How does a small protein grip a surface where oily and charged side chains sit side by side? This site on a Rhizobium toxin mixes aromatic rings and leucines with arginines and glutamates, so a binder must cover the former while leaving the latter either water or polar partners.

The target sequence: MSVKSRSCKLLPKARQDLEAIWRYTFETWSLQQANTYYSELIGCFPELAAGTARGRKVSGIKPDYLALACGSHFIIYKGDAQTLTIIRILHRRMNIAAHL

The starting design, a 93-residue minibinder: QKKKKESRRQYDEFEEMVKDYIEKLNNPKAKKKVESLLKKGRKANANDIDEVKEQLKELKKELDKIVDFPGELIIVMIVAFFKRLIRILKAAQ

Predicted complex (target, then binder):
């Protein structure tokens, strides 16, 4: 019996966030840095889905949304027993409530 | 000339990495479109921009059909790479 995890789902805006992050990193630094950082960032998703990583509540946003610090970004997500939903991926300098 | 050599090296590096990931795709149509896009993009110049855009649009349609989360994450990266390639080709005009 697999104990691993909830299924993961990206909302369209989160998908756009990932595209922009990878491209920005590539344009600013290098292809290798973009791939390394992207791997670090997406590596947090299975940890959230399995419950081995947990985000924290954030003031000023919906009470069921959580934020996990992963690299230079916050992963904003929600979840029930079966599904982990990735809502946004925002740089740590961003005001989370203003960008939701 | 230096930019051309760097771009070819970056393309080779990206293609090699994608080959490792593409074996994990659970969507044969997306895999086929990725392979077609990689082949087209390798020799693309400014005259090929519309064709690259169209193939990228078709790949994005396959993203909406993917039920395999790891495959979706790989496709996102590929879309981002080719969006950048298109911008480079436009600037080379």

All structures and binding effects here are computed, and would need testing at the bench. Each variant mutates the working design, the best binder so far, and is compared with it.

What does F69Y/E72Q/F81L do? On the binder's fourth helix, F69 touches target C8, L10 and F45, E72 meets target L10 and pairs with R15, and F81 lies against target W22 and F26.

Prediction: The variant ranks far lower, with no reliable bound structure. Losing a salt bridge and altering two aromatic residues could each contribute.

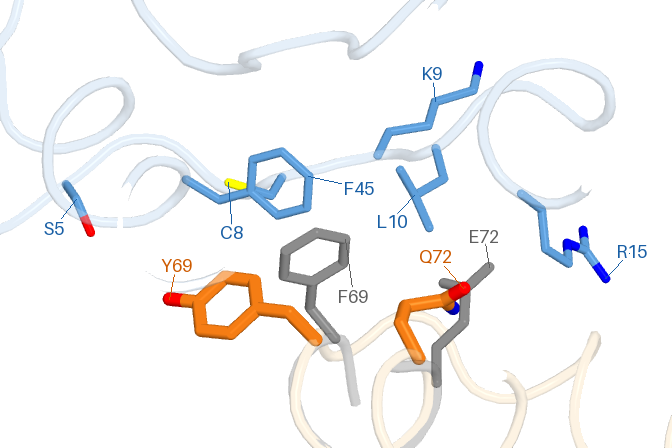
F69Y/E72Q overlaid on the earlier pose near target C8, L10, R15 and F45, with old side chains gray, new ones orange and target residues blue. Throughout, dashed lines are the polar contacts of just the one model drawn; the text follows the consensus of the predictions, so the two can differ.

How about L73F/M77L? Binder L73 touches target I42 and F45 and makes a backbone hydrogen bond to Y38, while M77 rests against target W22 and Y38.

Prediction: A much weaker binder is expected, and its placement is uncertain. Both residues stay hydrophobic, which suggests that shape matters too.

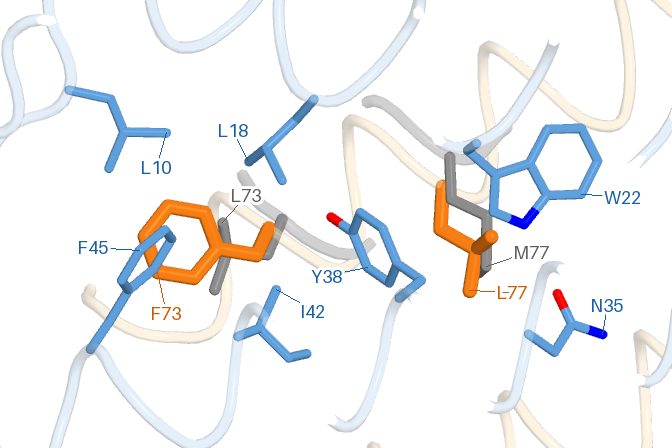
L73F/M77L among target W22, Y38, I42 and F45.

What if L73F comes with R87H instead? Binder R87 forms a salt bridge with target E27, close to the like charge of R23.

Prediction: Binding is predicted to be badly impaired. F73 adds target L10 and L18 to its contacts, but binder F69 loses L10 and H87 finds no steady partner. Crowding or the missing salt bridge may be responsible.

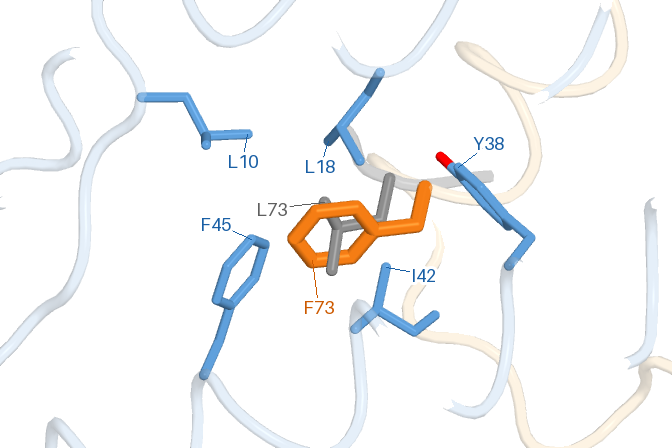
L73F beside target L10, L18, Y38, I42 and F45.

Where does F69L/R87Y land? It replaces the ring against target C8, L10 and F45, and the charge paired with target E27.

Prediction: It ranks far lower. L69 keeps only target C8, and Y87 makes no lasting contact, so both ends of the interface probably loosen.

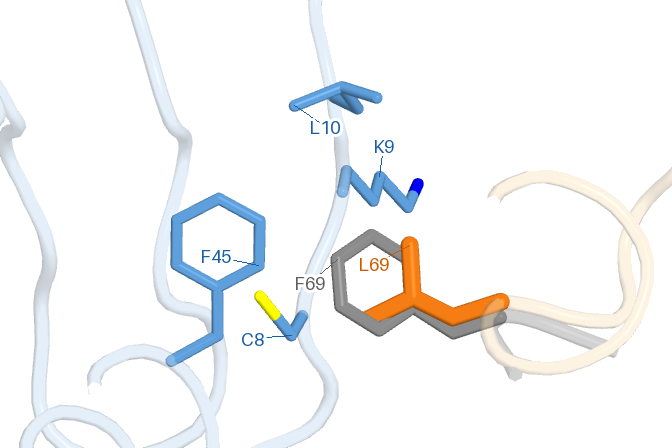
F69L near target C8, K9, L10 and F45.

What follows from L73D/F81W? The old leucine touches target I42 and F45, and the phenylalanine covers target W22 and F26.

Prediction: Affinity is expected to fall sharply, and no dependable pose emerges. Burying aspartate among oily groups is a likely cost, though the larger ring may also matter.

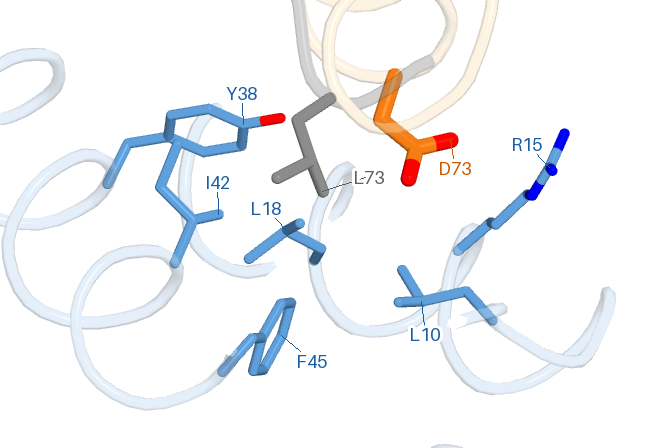
L73D with target Y38, I42 and F45.

How does F14V/V76F fare? F14, on the binder's first helix, touches target W22 and L31, while V76, on the fourth, meets target R15, L18 and E19.

Prediction: This should be a far weaker binder. Its pose is unresolved, but the pair might leave a gap at 14 and crowd 76.

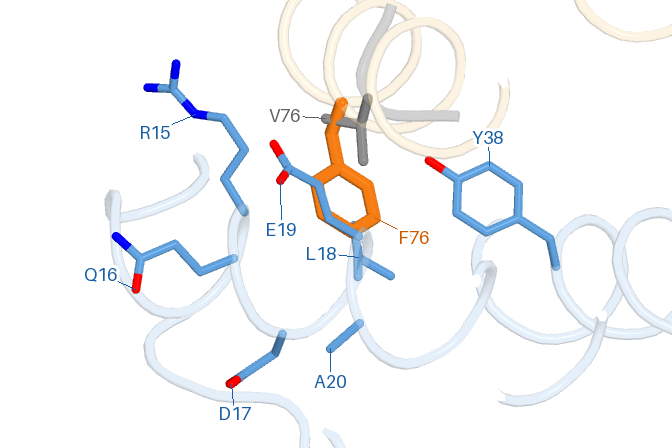
V76F overlaid on the earlier pose by target R15, L18 and E19.

And A80Q/R87G? Binder A80 sits against target E19 and W22, and R87 pairs with target E27.

Prediction: The variant ranks much lower and cannot be placed with confidence. Glutamine may not fit, while glycine removes a charge and tends to destabilize helices.

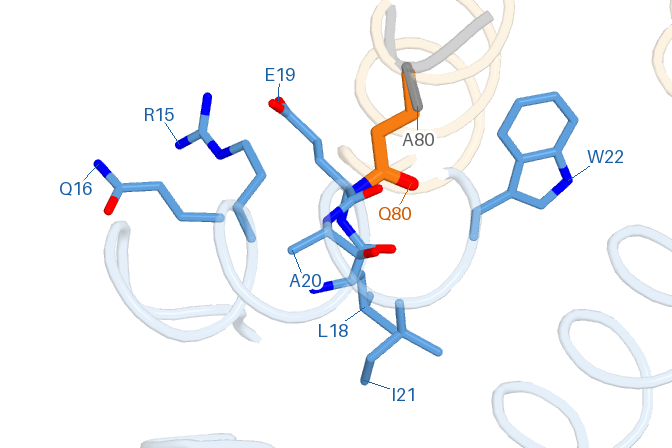
A80Q overlaid on the earlier pose near target E19 and W22.

What happens with F69Y/V76Y/K83Y? F69 lies on the target's strand, V76 touches target R15, L18 and E19, and K83 forms a salt bridge with that same E19.

Prediction: The mutations are expected to reduce affinity greatly. Without a trustworthy structure, excess bulk and the lost charge pair are only plausible causes.

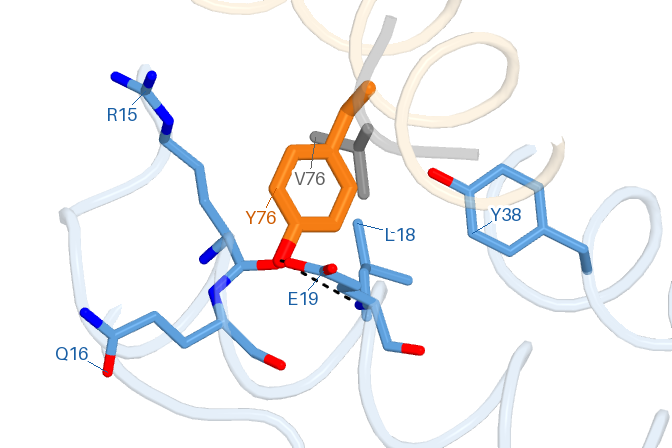
V76Y beside target R15, L18 and E19.

What about F69Q/M77E/K83R? These positions contact the target's strand and F45, its W22 and Y38, and its E19, respectively.

Prediction: Modelled binding is severely impaired, with no clear pose. Putting polar groups on hydrophobic patches seems costlier than exchanging lysine for arginine.

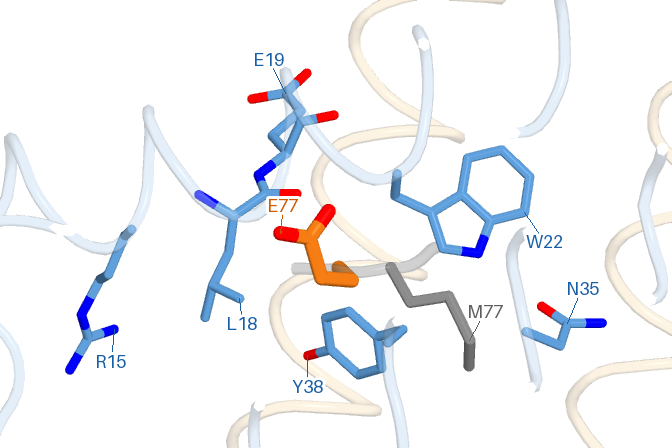
M77E near target W22, N35 and Y38.

How does Q10L/A80W compare? Binder Q10 leans on target F26, and A80 on target E19 and W22.

Prediction: It ranks far lower, and its bound arrangement is uncertain. Like glutamine, tryptophan may need more room than position 80 offers.

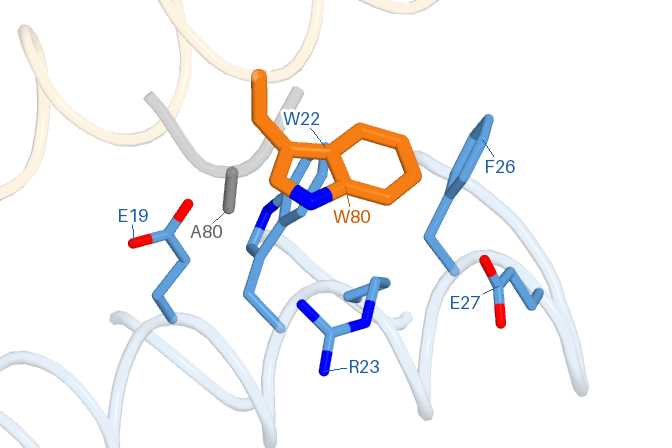
A80W among target E19, W22, R23 and F26.

What comes of F14Q/L73F? F14 covers target W22 and L31, while L73 meets target Y38, I42 and F45.

Prediction: A much weaker binder is expected, with no settled pose. Every variant containing L73F has fared poorly, although each carries a second mutation.

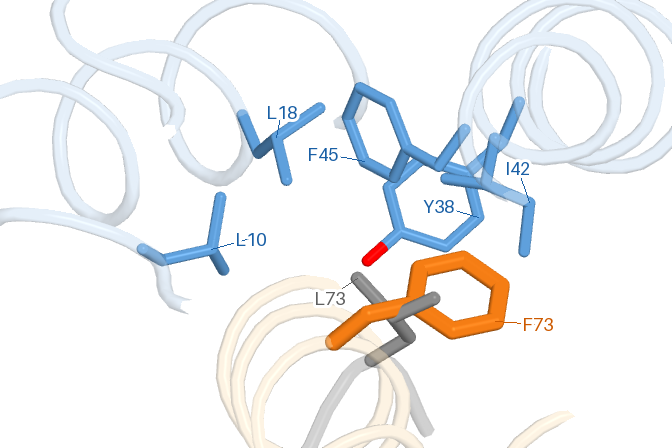
L73F overlaid on the earlier pose by target Y38, I42 and F45.

What does E72A/R84S change? Binder E72 touches target L10 and pairs with R15, and R84 rests on target F26.

Prediction: The variant ranks lower. S84 hydrogen-bonds to target R23 and E27 and still touches F26, but A72 only grazes target L10, and binder M77 loses target W22. The missing salt bridge may outweigh the new bonds.

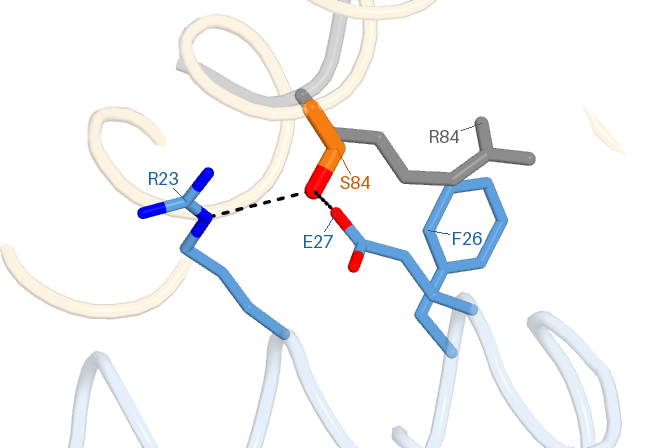
R84S with target R23, F26 and E27.

What if R84S is paired with V76I? The old arginine touches target F26, and the valine meets target R15, L18 and E19.

Prediction: This pair is expected to enhance affinity and becomes the working design. I76 keeps the same partners, perhaps filling the space better with its extra carbon. S84 again bonds to target R23 and E27, and removes a positive charge near R23. The comparison casts suspicion on E72A, without isolating either mutation here.

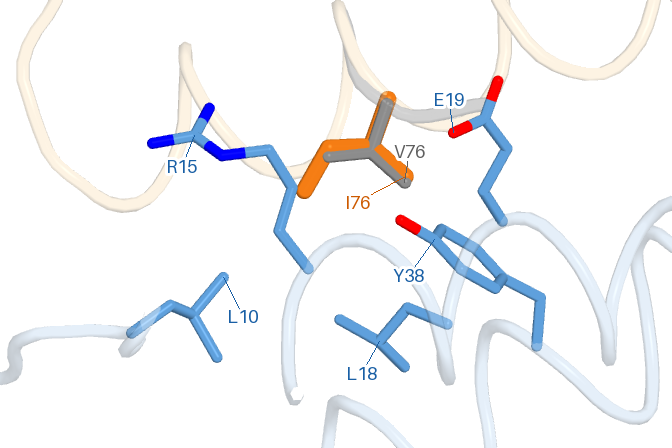
V76I beside target R15, L18 and E19.

How does M17I/L63E/P70Y do? Binder M17 touches target L31 and N35, whereas L63 and P70 have no steady contact with the target.

Prediction: Binding is predicted to improve, and all three mutations carry forward. I17 keeps its partners, E63 brushes target R15, Y70 reaches target P46, and binder Y21 gains target I42. Wider packing and another negative charge near R15 may both help.

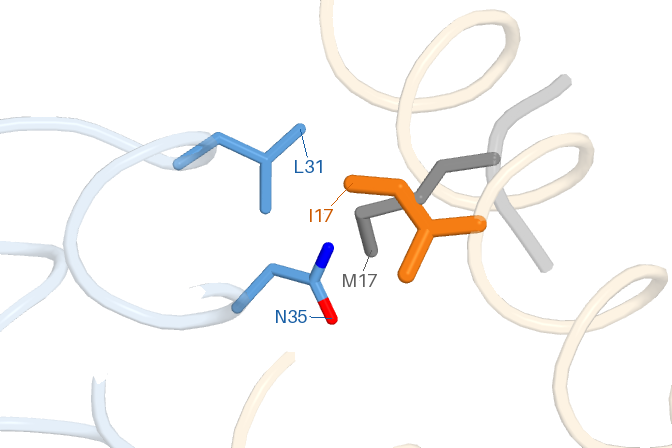
M17I against target L31 and N35.

What about F14L/L73I/K83W? F14 touches target W22 and L31, L73 meets target Y38, I42 and F45, and K83 pairs with target E19 while touching R23.

Prediction: It ranks far below the working design. I73 retains its contacts, but L14 hardly reaches its partners and W83 keeps only target R23. Thinner packing and the lost salt bridge are likely costs.

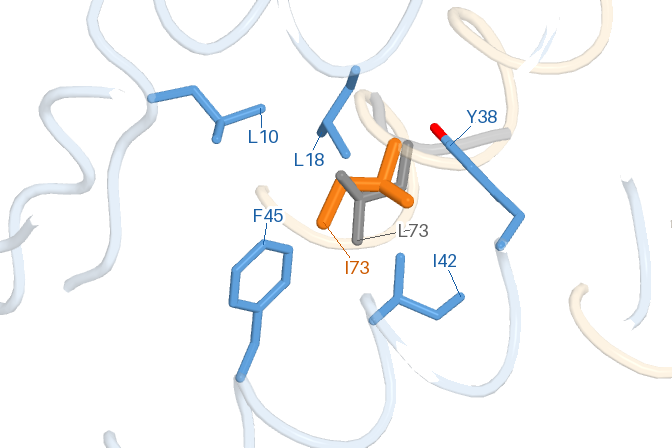
L73I among target Y38, I42 and F45.

Where does E13F/I17S/I76S lead? E13 touches target L31, I17 meets target L31 and N35, and I76 lies against target R15, L18 and E19.

Prediction: Expected affinity drops steeply. F13 adds target Q32 and S17 hydrogen-bonds to target N35, but S17 loses L31 and S76 keeps only E19. New polar contacts apparently cannot replace the isoleucines' packing.

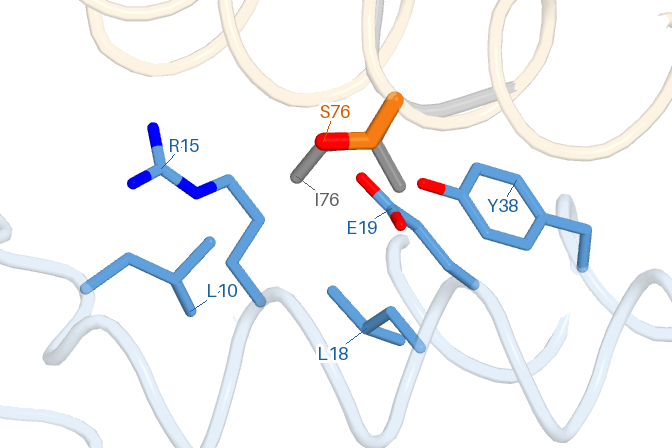
I76S near target R15, L18 and E19.

What is the effect of A46Q/I49L? These residues, on the binder's second and third helices, make no steady contact with the target.

Prediction: The variant is expected to be a stronger binder and becomes the working design. Neither new residue engages the target. Elsewhere, binder Y21, E63 and F81 gain packing against target N35, R15 and L31, respectively, while Q10 loses target F26 and Y70 loses target P46. These shifts do not clearly explain the gain.

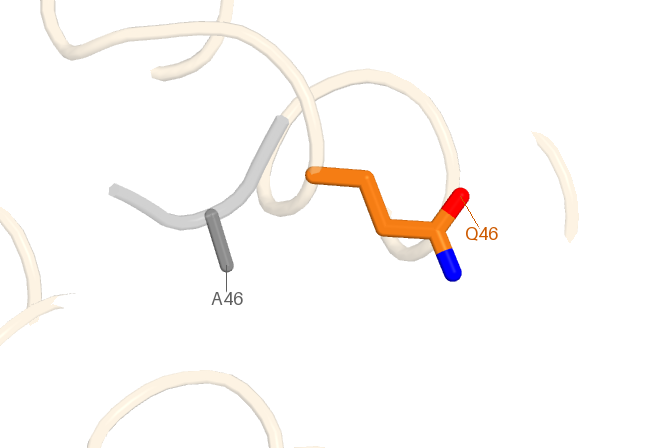
A46Q, with the old binder overlaid on the new pose and no target residue close enough to draw.

How does F69H/Y70M fare? F69 now covers target C8, K9, L10 and F45, while Y70 just brushes target I42.

Prediction: It ranks lower and is not kept. H69 holds only target C8 and L10, and M70 has no stable partner. The smaller, more polar histidine ring probably covers this patch less well.

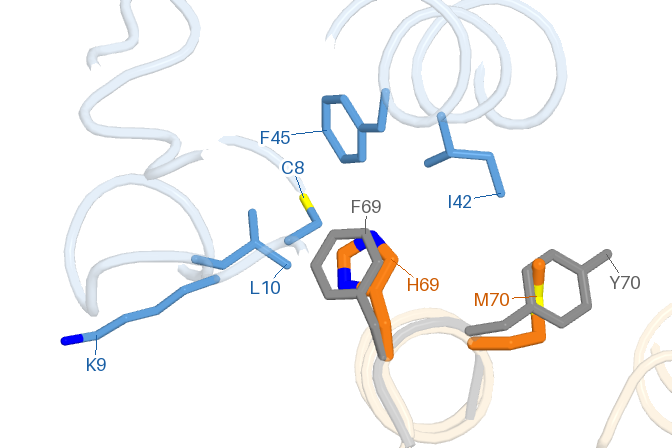
F69H/Y70M near target C8, K9, L10, I42 and F45.

The best design overall carries M17I/A46Q/I49L/L63E/P70Y/V76I/R84S and ranks far higher than the start.

Its sequence: QKKKKESRRQYDEFEEIVKDYIEKLNNPKAKKKVESLLKKGRKANQNDLDEVKEQLKELKKEEDKIVDFYGELIIIMIVAFFKSLIRILKAAQ

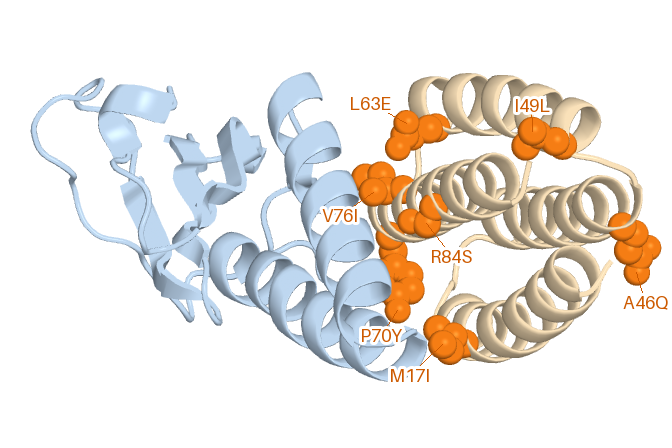
The final complex, with the target pale blue, the binder pale orange and side chains that differ from the start shown as orange spheres.

For this target, the predictions favor a closely fitted hydrophobic face on the binder's fourth helix: phenylalanine at 69 against the target's strand and F45, leucine at 73 against target I42 and F45, and isoleucine at 76 by target L18. Flexible M77, small A80 and aromatic F81 surround target W22, supported by F14 and I17 from the first helix.

Around that core, they favor complementary polar groups: acidic binder residues at 63, 64 and 72 near target R15, lysine at 83 for target E19, serine at 84 for target R23 and E27, and arginine at 87 for E27. They disfavor large rings at 73, 76 and 80, polar replacements in the core, smaller side chains at 14 and 69, and broken salt bridges. Because the mutations always come in groups, each single-position preference remains an inference.